The target was ORF86, a protein from Gammaproteobacteria, though the sequence used may be only one domain of it. Its site combined strands carrying acidic and hydrophobic side chains with several neighbouring loops. The binder was a nanobody of 125 residues.

Target sequence: MSSCRVFEGRRYEVIFGSDVQRNGVYLELSDRTDAVIEILAEVFFYDEVGKVVFNTYKEGIPFQLIHWLVESATKEGWPITWPEL

Starting nanobody: QVQLQESGGGLVQAGGSLRLSCAASGHTFGIRLTGWFRQAPGKEREFVGAILLRHGELSYADSVKDRFTISRDNAKNTVYLEMNNLKPEDTAVYYCAASTKVKYTFDNEGDYNYWGQGTQVTVSS

Modelled complex:
Amino acid sequence: MSSCRVFEGRRYEVIFGSDVQRNGVYLELSDRTDAVIEILAEVFFYDEVGKVVFNTYKEGIPFQLIHWLVESATKEGWPITWPEL
Amino acid sequence: QVQLQESGGGLVQAGGSLRLSCAASGHTFGIRLTGWFRQAPGKEREFVGAILLRHGELSYADSVKDRFTISRDNAKNTVYLEMNNLKPEDTAVYYCAASTKVKYTFDNEGDYNYWGQGTQVTVSS
């Protein structure tokens, strides 16, 4: 669930959690290298409607970290309702 | 918007205990960090402790470490400060604060963008 990687000398973390207010679950990517905590991105699954969204909070996030976040979300196996069209 | 309301303050004898509550309302889903600060008369406001809500990680000021405990009740959107073995030097107005920012540290009050009105704690000798 929670996992860490080092990339280009910085320590990153992906955490899984739930959010009662939004009625869903998330994976959140953050930079945890030092005392300053920086949230970079999240994937959020709205479990009642089967919708997933991607939120970013910083520009210029290395693609490898985004790939890691999305791959982690895919492994969760959420029952996403894919639209036609 | 987020609103924070402290409760549980009062007068207590040295060596005693109090539990403060911080109830959050409004758009609480964006809160990532909830902290406690205090201000004694004639002093600057100082960090007491905080919890990273999504992670559960805790941080405390050295002066209260081992005496104070922060916990949460997510169903009630409430964070608690349990204060044990209270000393006269703990006398202060205690403030609850929250951050909805995406970049922050535990103990930098400038990173907390929502504040309660404060609750008085008085520790008598």

All structures and binding outcomes here were computer predictions, and none was measured. Residues are numbered sequentially along each chain, without an antibody numbering scheme, and every change was made in the binder.

At the start, the binder's CDR1 reached the target's Gln21 through Thr28 and Phe29, while its Arg32 paired with target Glu28. In CDR2, Arg54, His55 and Glu57 met a largely charged surface. CDR3 residues 102 to 106 lay along the target's stretch from Ala35 to Ile39. This design was the first baseline, the standard against which a mutant was judged.

In terms of predicted binding, R32K + V102A + Y104H + F106L made the binder far inferior to the baseline. No reliable complex emerged. Binder Arg32 had formed a salt bridge with target Glu28, while Val102, Tyr104 and Phe106 had covered target Ile39, Tyr57 and Ile37. Shrinking all three CDR3 side chains may have left that hydrophobic patch poorly filled, although no single change could be blamed.

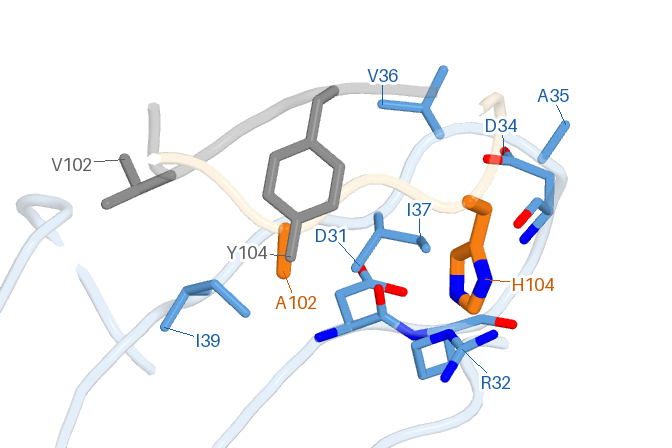
Y104H and V102A laid onto the baseline's pose near target Ile37 and Ile39, with old side chains gray, new ones orange and target residues blue. Each close-up shows one of several predicted models, with close polar atoms joined by dashes; only those that persist from model to model count as bonds in the text.

Relative to the baseline, F29P + V102T + T105K + N108D made the modelled interaction stronger. Thr102, similar in shape to valine, kept the backbone hydrogen bond to target Ile39 and the contact with target Tyr57, but lost the packing against Ile39. Pro29 touched only target Gln21, where phenylalanine had also reached Asp19 and Arg22. Lys105 kept target Ala35 but not Val36, position 108 had no stable partner, and binder His55 lost its hydrogen bond to target Glu13. These thinner contacts did not explain the gain. All four changes entered the baseline.

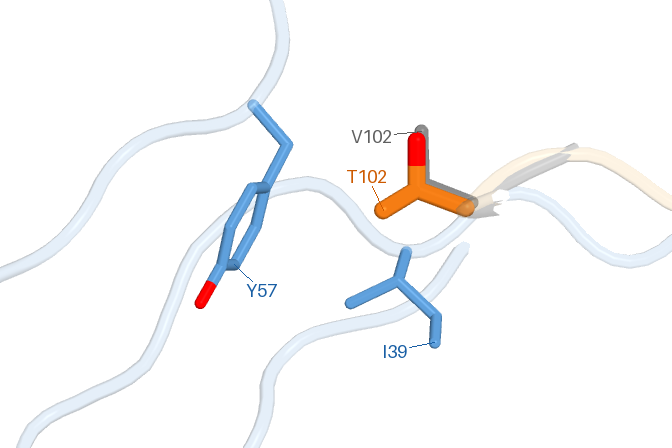
V102T beside target Ile39 and Tyr57.

With E57D + F106L, the computed complex stayed about as stable as before. Asp57 preserved the salt bridge to target Arg32, and Leu106 rested on target Ile37 as phenylalanine had. Binder Thr102 also gained contact with target Ile39. A shorter acid and a smaller hydrophobic residue apparently did the same jobs, and the baseline stood.

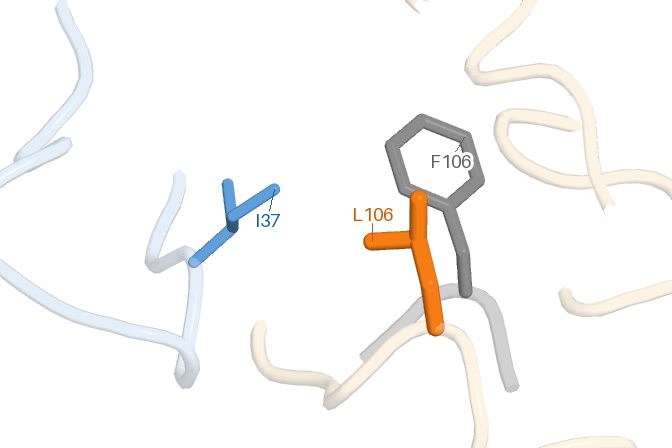
F106L beside target Ile37.

The predicted effect of T28Q + R54Y + H55I + Y104I on binding was a large reduction. The mutant could not be placed with confidence. In the baseline, binder Arg54 formed salt bridges with target Asp19, Glu28 and Glu42, and His55 hydrogen bonded to that same Glu28. Removing both partners of this acidic cluster was a plausible cause, though Tyr104's ring on target Ile37 and Thr28's faint contact with target Gln21 were altered too.

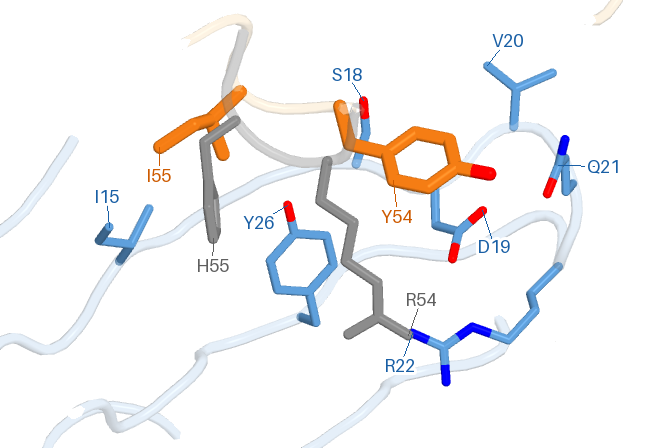
R54Y and H55I laid onto the baseline's pose near target Ile15, Asp19, Arg22 and Tyr26.

With H55Y + K103R, the modelled association seemed to deteriorate. Arg103 touched target Val36 and Glu38 just as lysine had. Tyr55 stayed against target Ile15, but gave up histidine's contacts with target Tyr26 and Glu28 and hydrogen bonded to target Arg32 instead. The larger ring may have fitted less well, and a new contact between binder Tyr104 and target Ile39 did not compensate.

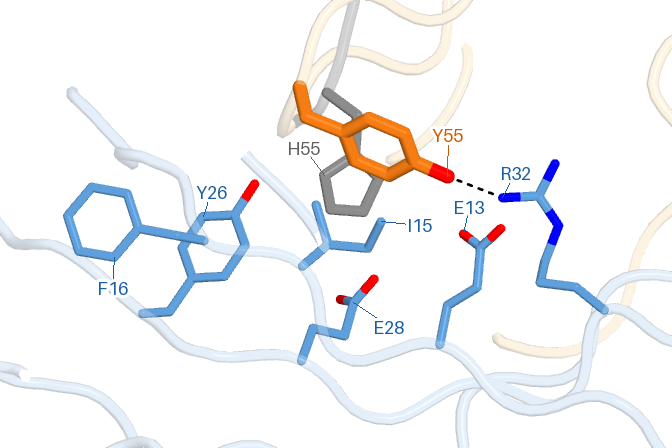
H55Y among target Ile15, Tyr26, Glu28 and Arg32.

For Y104F + N113D, predicted binding improved on the baseline. Phe104 kept both the backbone hydrogen bond and the packing with target Ile37, so tyrosine's hydroxyl appeared dispensable on this greasy surface. Position 113 had no lasting contact before or after. Binder Lys105 gained target Val36, while binder Arg32 lost its salt bridge to target Glu28 and its packing against Ile39. Neither change could be credited alone, and both were carried forward.

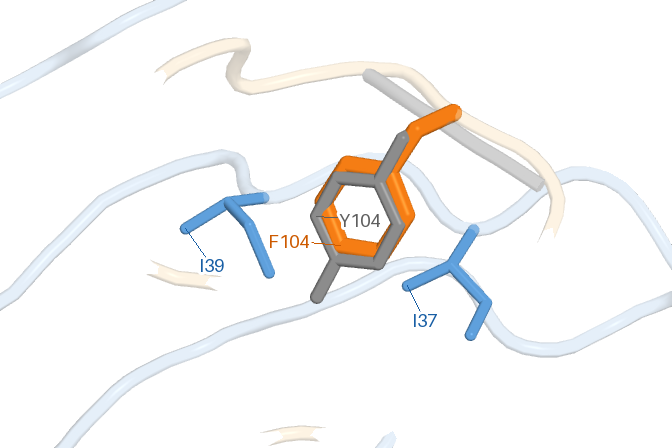
Y104F beside target Ile37 and Ile39.

R32T + E57I presumably made the binder far inferior to the baseline, and no credible pose was found. Binder Arg32 by now only grazed target Ile39 and Tyr57, but Glu57 still paired with the target's own Arg32. Isoleucine could offer that positive charge nothing, which probably contributed.

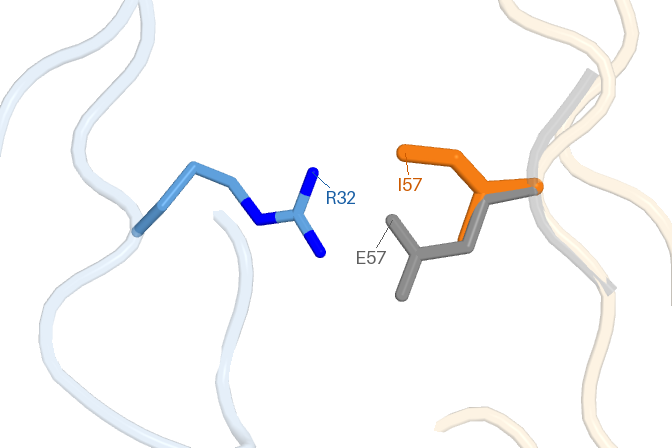
E57I laid onto the baseline's pose beside target Arg32.

T28I + T102I + K103I + F104L made the predicted interaction much weaker. The backbone hydrogen bonds from positions 102 and 104 survived, and position 28 still only brushed target Gln21. However, Leu104 no longer lay against target Ile37, binder residues 103 and 105 both lost target Val36, and Pro29 left target Gln21. Backbone pairing evidently needed well-fitted side chains around it, and hydrophobic character alone seemed insufficient.

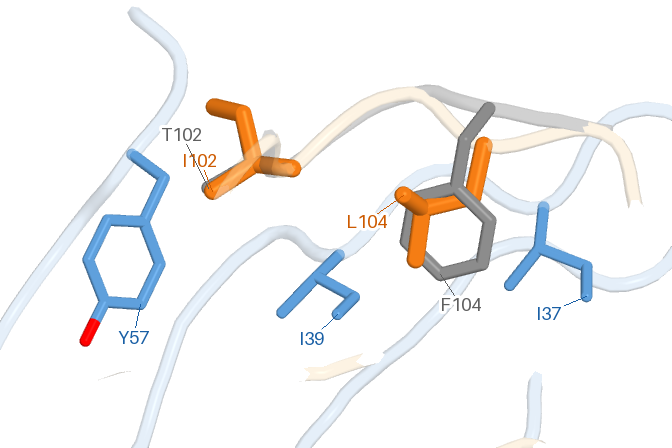
T102I and F104L near target Ile37, Ile39 and Tyr57.

Owing to P29S + T102V + F104L + K105Q, the modelled complex weakened greatly. The binder shifted on the target. Val102 matched threonine's contacts, but Ser29 lost target Gln21, Gln105 lost target Ala35, and the unchanged Lys103 lost target Val36. Leu104 again kept its backbone bond without packing against target Ile37, suggesting a looser grip by CDR3.

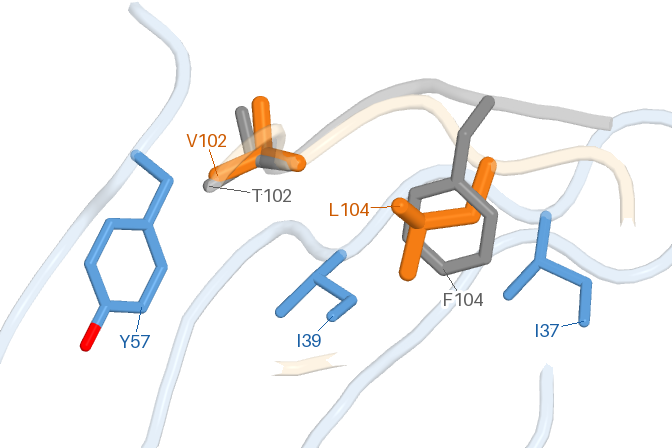
T102V and F104L near target Ile37, Ile39 and Tyr57.

Judged against the baseline, the computed effect of P29I + R54E on binding was a reduction. Ile29 touched target Gln21 as proline had. Glu54 hydrogen bonded to target Tyr26 and the backbone of target Ser18, but arginine's salt bridges were gone and a negative charge now sat near target Asp19 and Glu28. That repulsion likely outweighed the new bonds, a fresh contact from binder Asn74 to target Val20, and the relief of removing a positive charge near target Arg22.

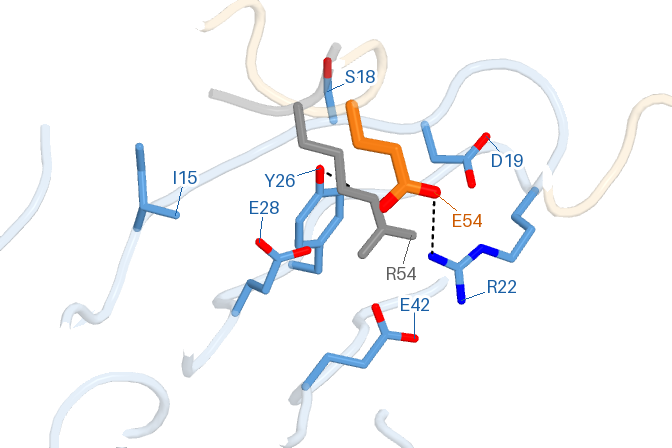
R54E among target Ser18, Asp19, Arg22, Tyr26, Glu28 and Glu42.

With R54Y + E57N + T102Q + F106L, the predicted association deteriorated sharply. No dependable pose remained. Leu106 had been tolerated earlier, so suspicion fell on neutralising both charged CDR2 residues, which had paired with the target's acidic cluster and its Arg32. The longer Gln102, replacing a threonine against target Tyr57, may also have mattered.

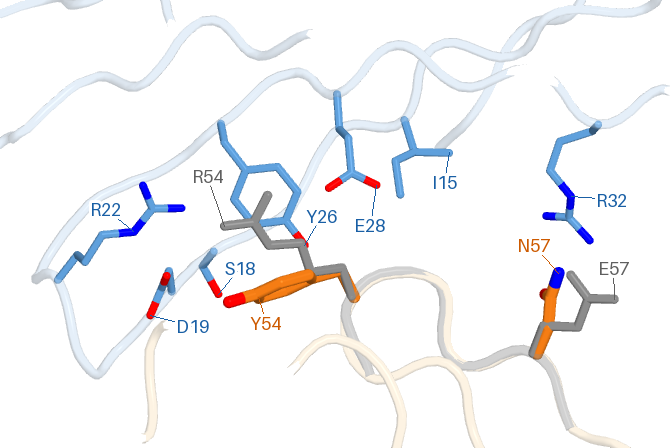
R54Y and E57N laid onto the baseline's pose near target Asp19, Tyr26, Glu28 and Arg32.

For T102S + K103L, expected binding fell far below the baseline. The arrangement of the complex became uncertain. Serine lacked the methyl group of Thr102, which had rested against target Tyr57. Leucine lacked the reach and charge of Lys103, which had lain along target Val36 and Glu38. Either loss could have unsettled CDR3, even with CDR2 unchanged.

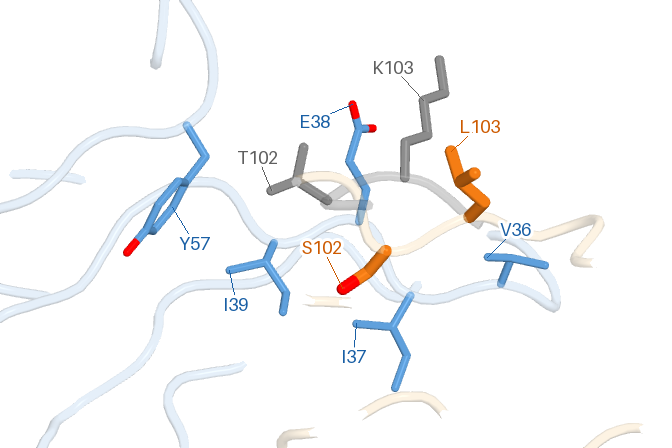
T102S and K103L near target Val36, Glu38, Ile39 and Tyr57.

F104L + K105Q presumably made the binder inferior to the baseline. Here Leu104 did keep both its backbone bond and its packing with target Ile37. Gln105 held target Ala35 but lost Val36, and binder Pro29 left target Gln21. The same pair had fared still worse alongside P29S + T102V, implying that those additions carried their own cost in this setting.

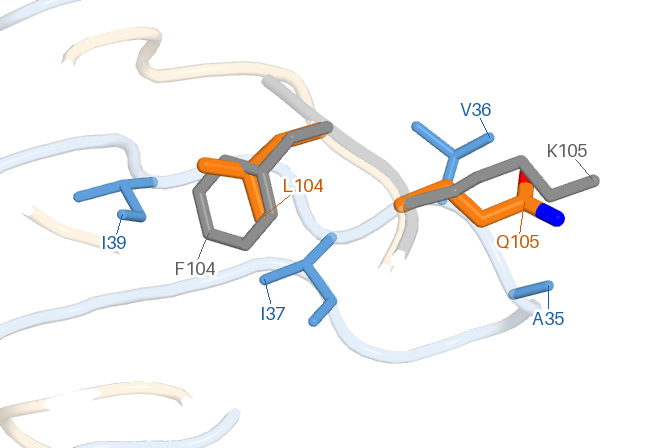
F104L and K105Q near target Ala35, Val36, Ile37 and Ile39.

Relative to the baseline, E57Y + F104G made the modelled interaction far weaker. No convincing complex was obtained. Tyrosine removed the acid facing target Arg32, while glycine removed the ring covering target Ile37 and probably made CDR3 more flexible.

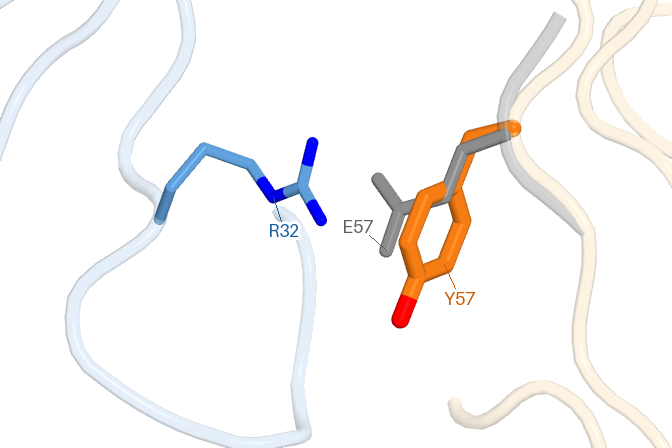
E57Y laid onto the baseline's pose beside target Arg32.

Owing to R32Y + E57Y, the predicted complex weakened severely. Its geometry was again unresolved, this time with CDR3 unchanged. Losing Glu57's salt bridge to target Arg32 was the simplest explanation, although a ring in place of the binder's lightly engaged Arg32 could have added to the damage.

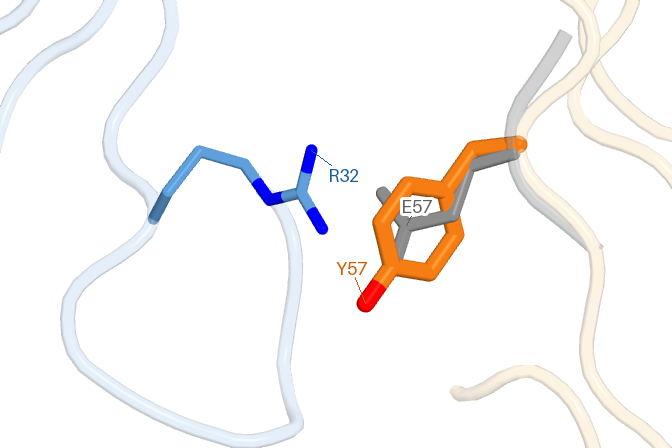
E57Y, overlaid on the baseline's pose, next to target Arg32.

The computed effect of P29V + R32K + L52H + F104L on binding was a steep reduction. No trustworthy pose was found. Pro29 had touched target Gln21, Phe104 had covered target Ile37, and binder Arg32 and Leu52 had only skimmed the target. Every mutant replacing binder Arg32 had lost its pose, hinting at a supporting role, but that change was never tested alone.

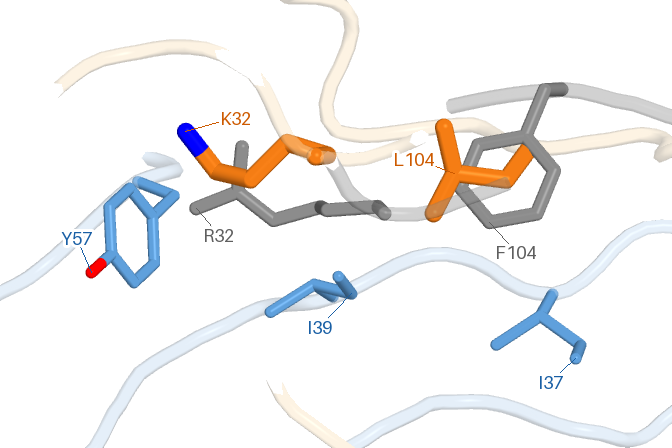
F104L and R32K near target Ile37, Ile39 and Tyr57.

With R32P + R54D + T102R + F104N, the modelled association seemed to deteriorate drastically. The binder found no well-defined position. Asp54 reversed the charge facing the target's acids, Arg102 and Asn104 brought polar groups to its hydrophobic patch, and Pro32 may have distorted CDR1. Any of these could have contributed.

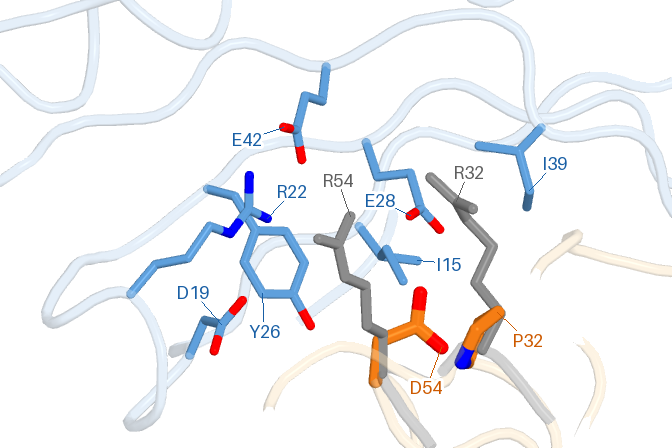
R54D and R32P laid onto the baseline's pose near target Asp19, Glu28, Ile39 and Glu42.

For T28D + R54I, predicted binding declined from the baseline. Asp28 turned a faint contact with target Gln21 into a hydrogen bond, although binder Pro29 lost that residue. Ile54 kept the packing and the backbone hydrogen bond with target Tyr26, but formed no salt bridges. Arginine's charge therefore seemed to matter beyond its bulk.

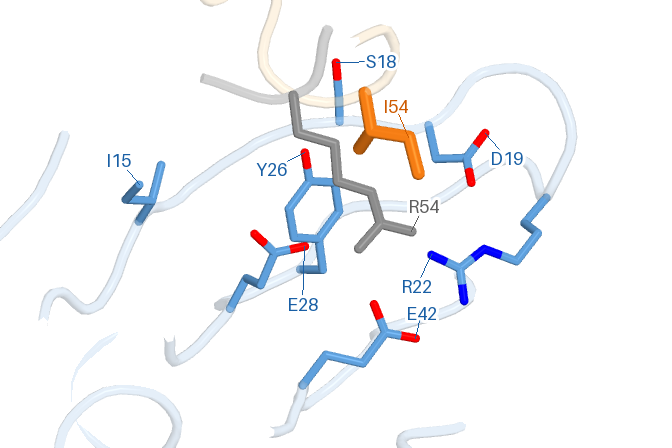
R54I among target Asp19, Tyr26, Glu28 and Glu42.

In terms of predicted binding, T28P + E109Q made the binder superior to the baseline. Pro28 had no persistent contact, binder Pro29 also left target Gln21, and position 109 had no stable partner as either residue. The contacts offered no explanation. A stiffer CDR1, or less negative charge near an acidic target, remained conjectures. Both changes were kept.

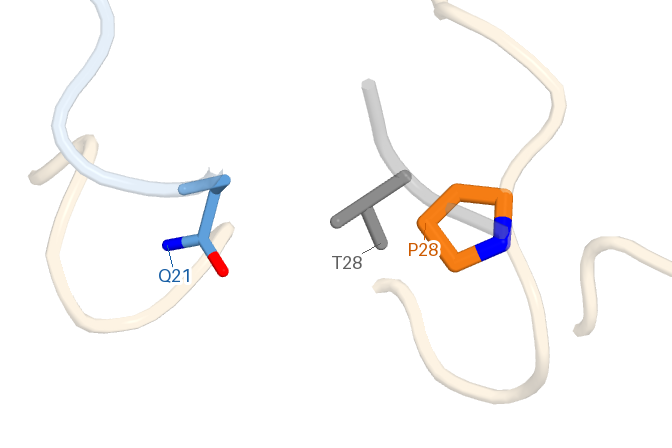
T28P near target Gln21.

That mutant was the best design overall, with a confidently modelled interface and predicted binding far better than at the start. It carried T28P + F29P + V102T + Y104F + T105K + N108D + E109Q + N113D.

Final nanobody: QVQLQESGGGLVQAGGSLRLSCAASGHPPGIRLTGWFRQAPGKEREFVGAILLRHGELSYADSVKDRFTISRDNAKNTVYLEMNNLKPEDTAVYYCAASTKTKFKFDDQGDYDYWGQGTQVTVSS

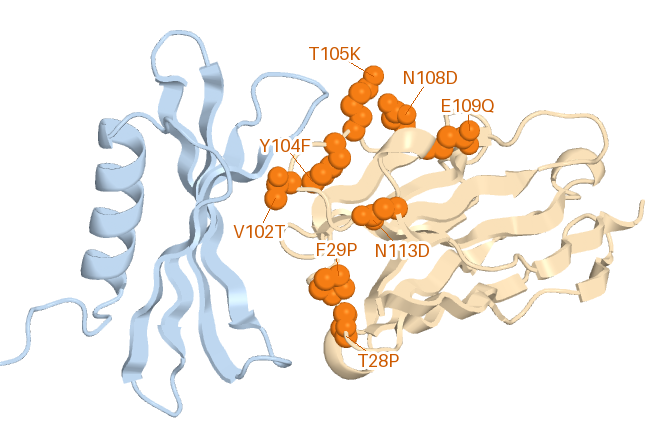
The whole final complex, with the target pale blue, the binder pale orange and side chains differing from the start as orange spheres.

The predictions favored a binder that matched charges through CDR2. In the final model, Arg54 paired with target Glu28 and Glu42 and lay against target Tyr26, while His55 met target Glu13 and Ile15. Position 57 called for an acid, glutamate or aspartate, opposite target Arg32.

In CDR3, they favored backbone hydrogen bonds from positions 102 and 104 to target Ile39 and Ile37, supported by fitted side chains. That meant a small branched residue such as threonine at 102 against target Tyr57, and phenylalanine at 104 over both isoleucines. Lysines at 103 and 105 suited the target's Ala35, Val36 and Glu38, and phenylalanine or leucine served at 106. Contact between CDR1 and target Gln21 appeared dispensable.

They disfavored neutralising or reversing the charge at 54, removing the acid at 57, and replacing the six-membered ring at 104. Replacing His55, Lys103 or the binder's Arg32 also accompanied losses. Because changes always came in groups, each of these preferences remained an inference.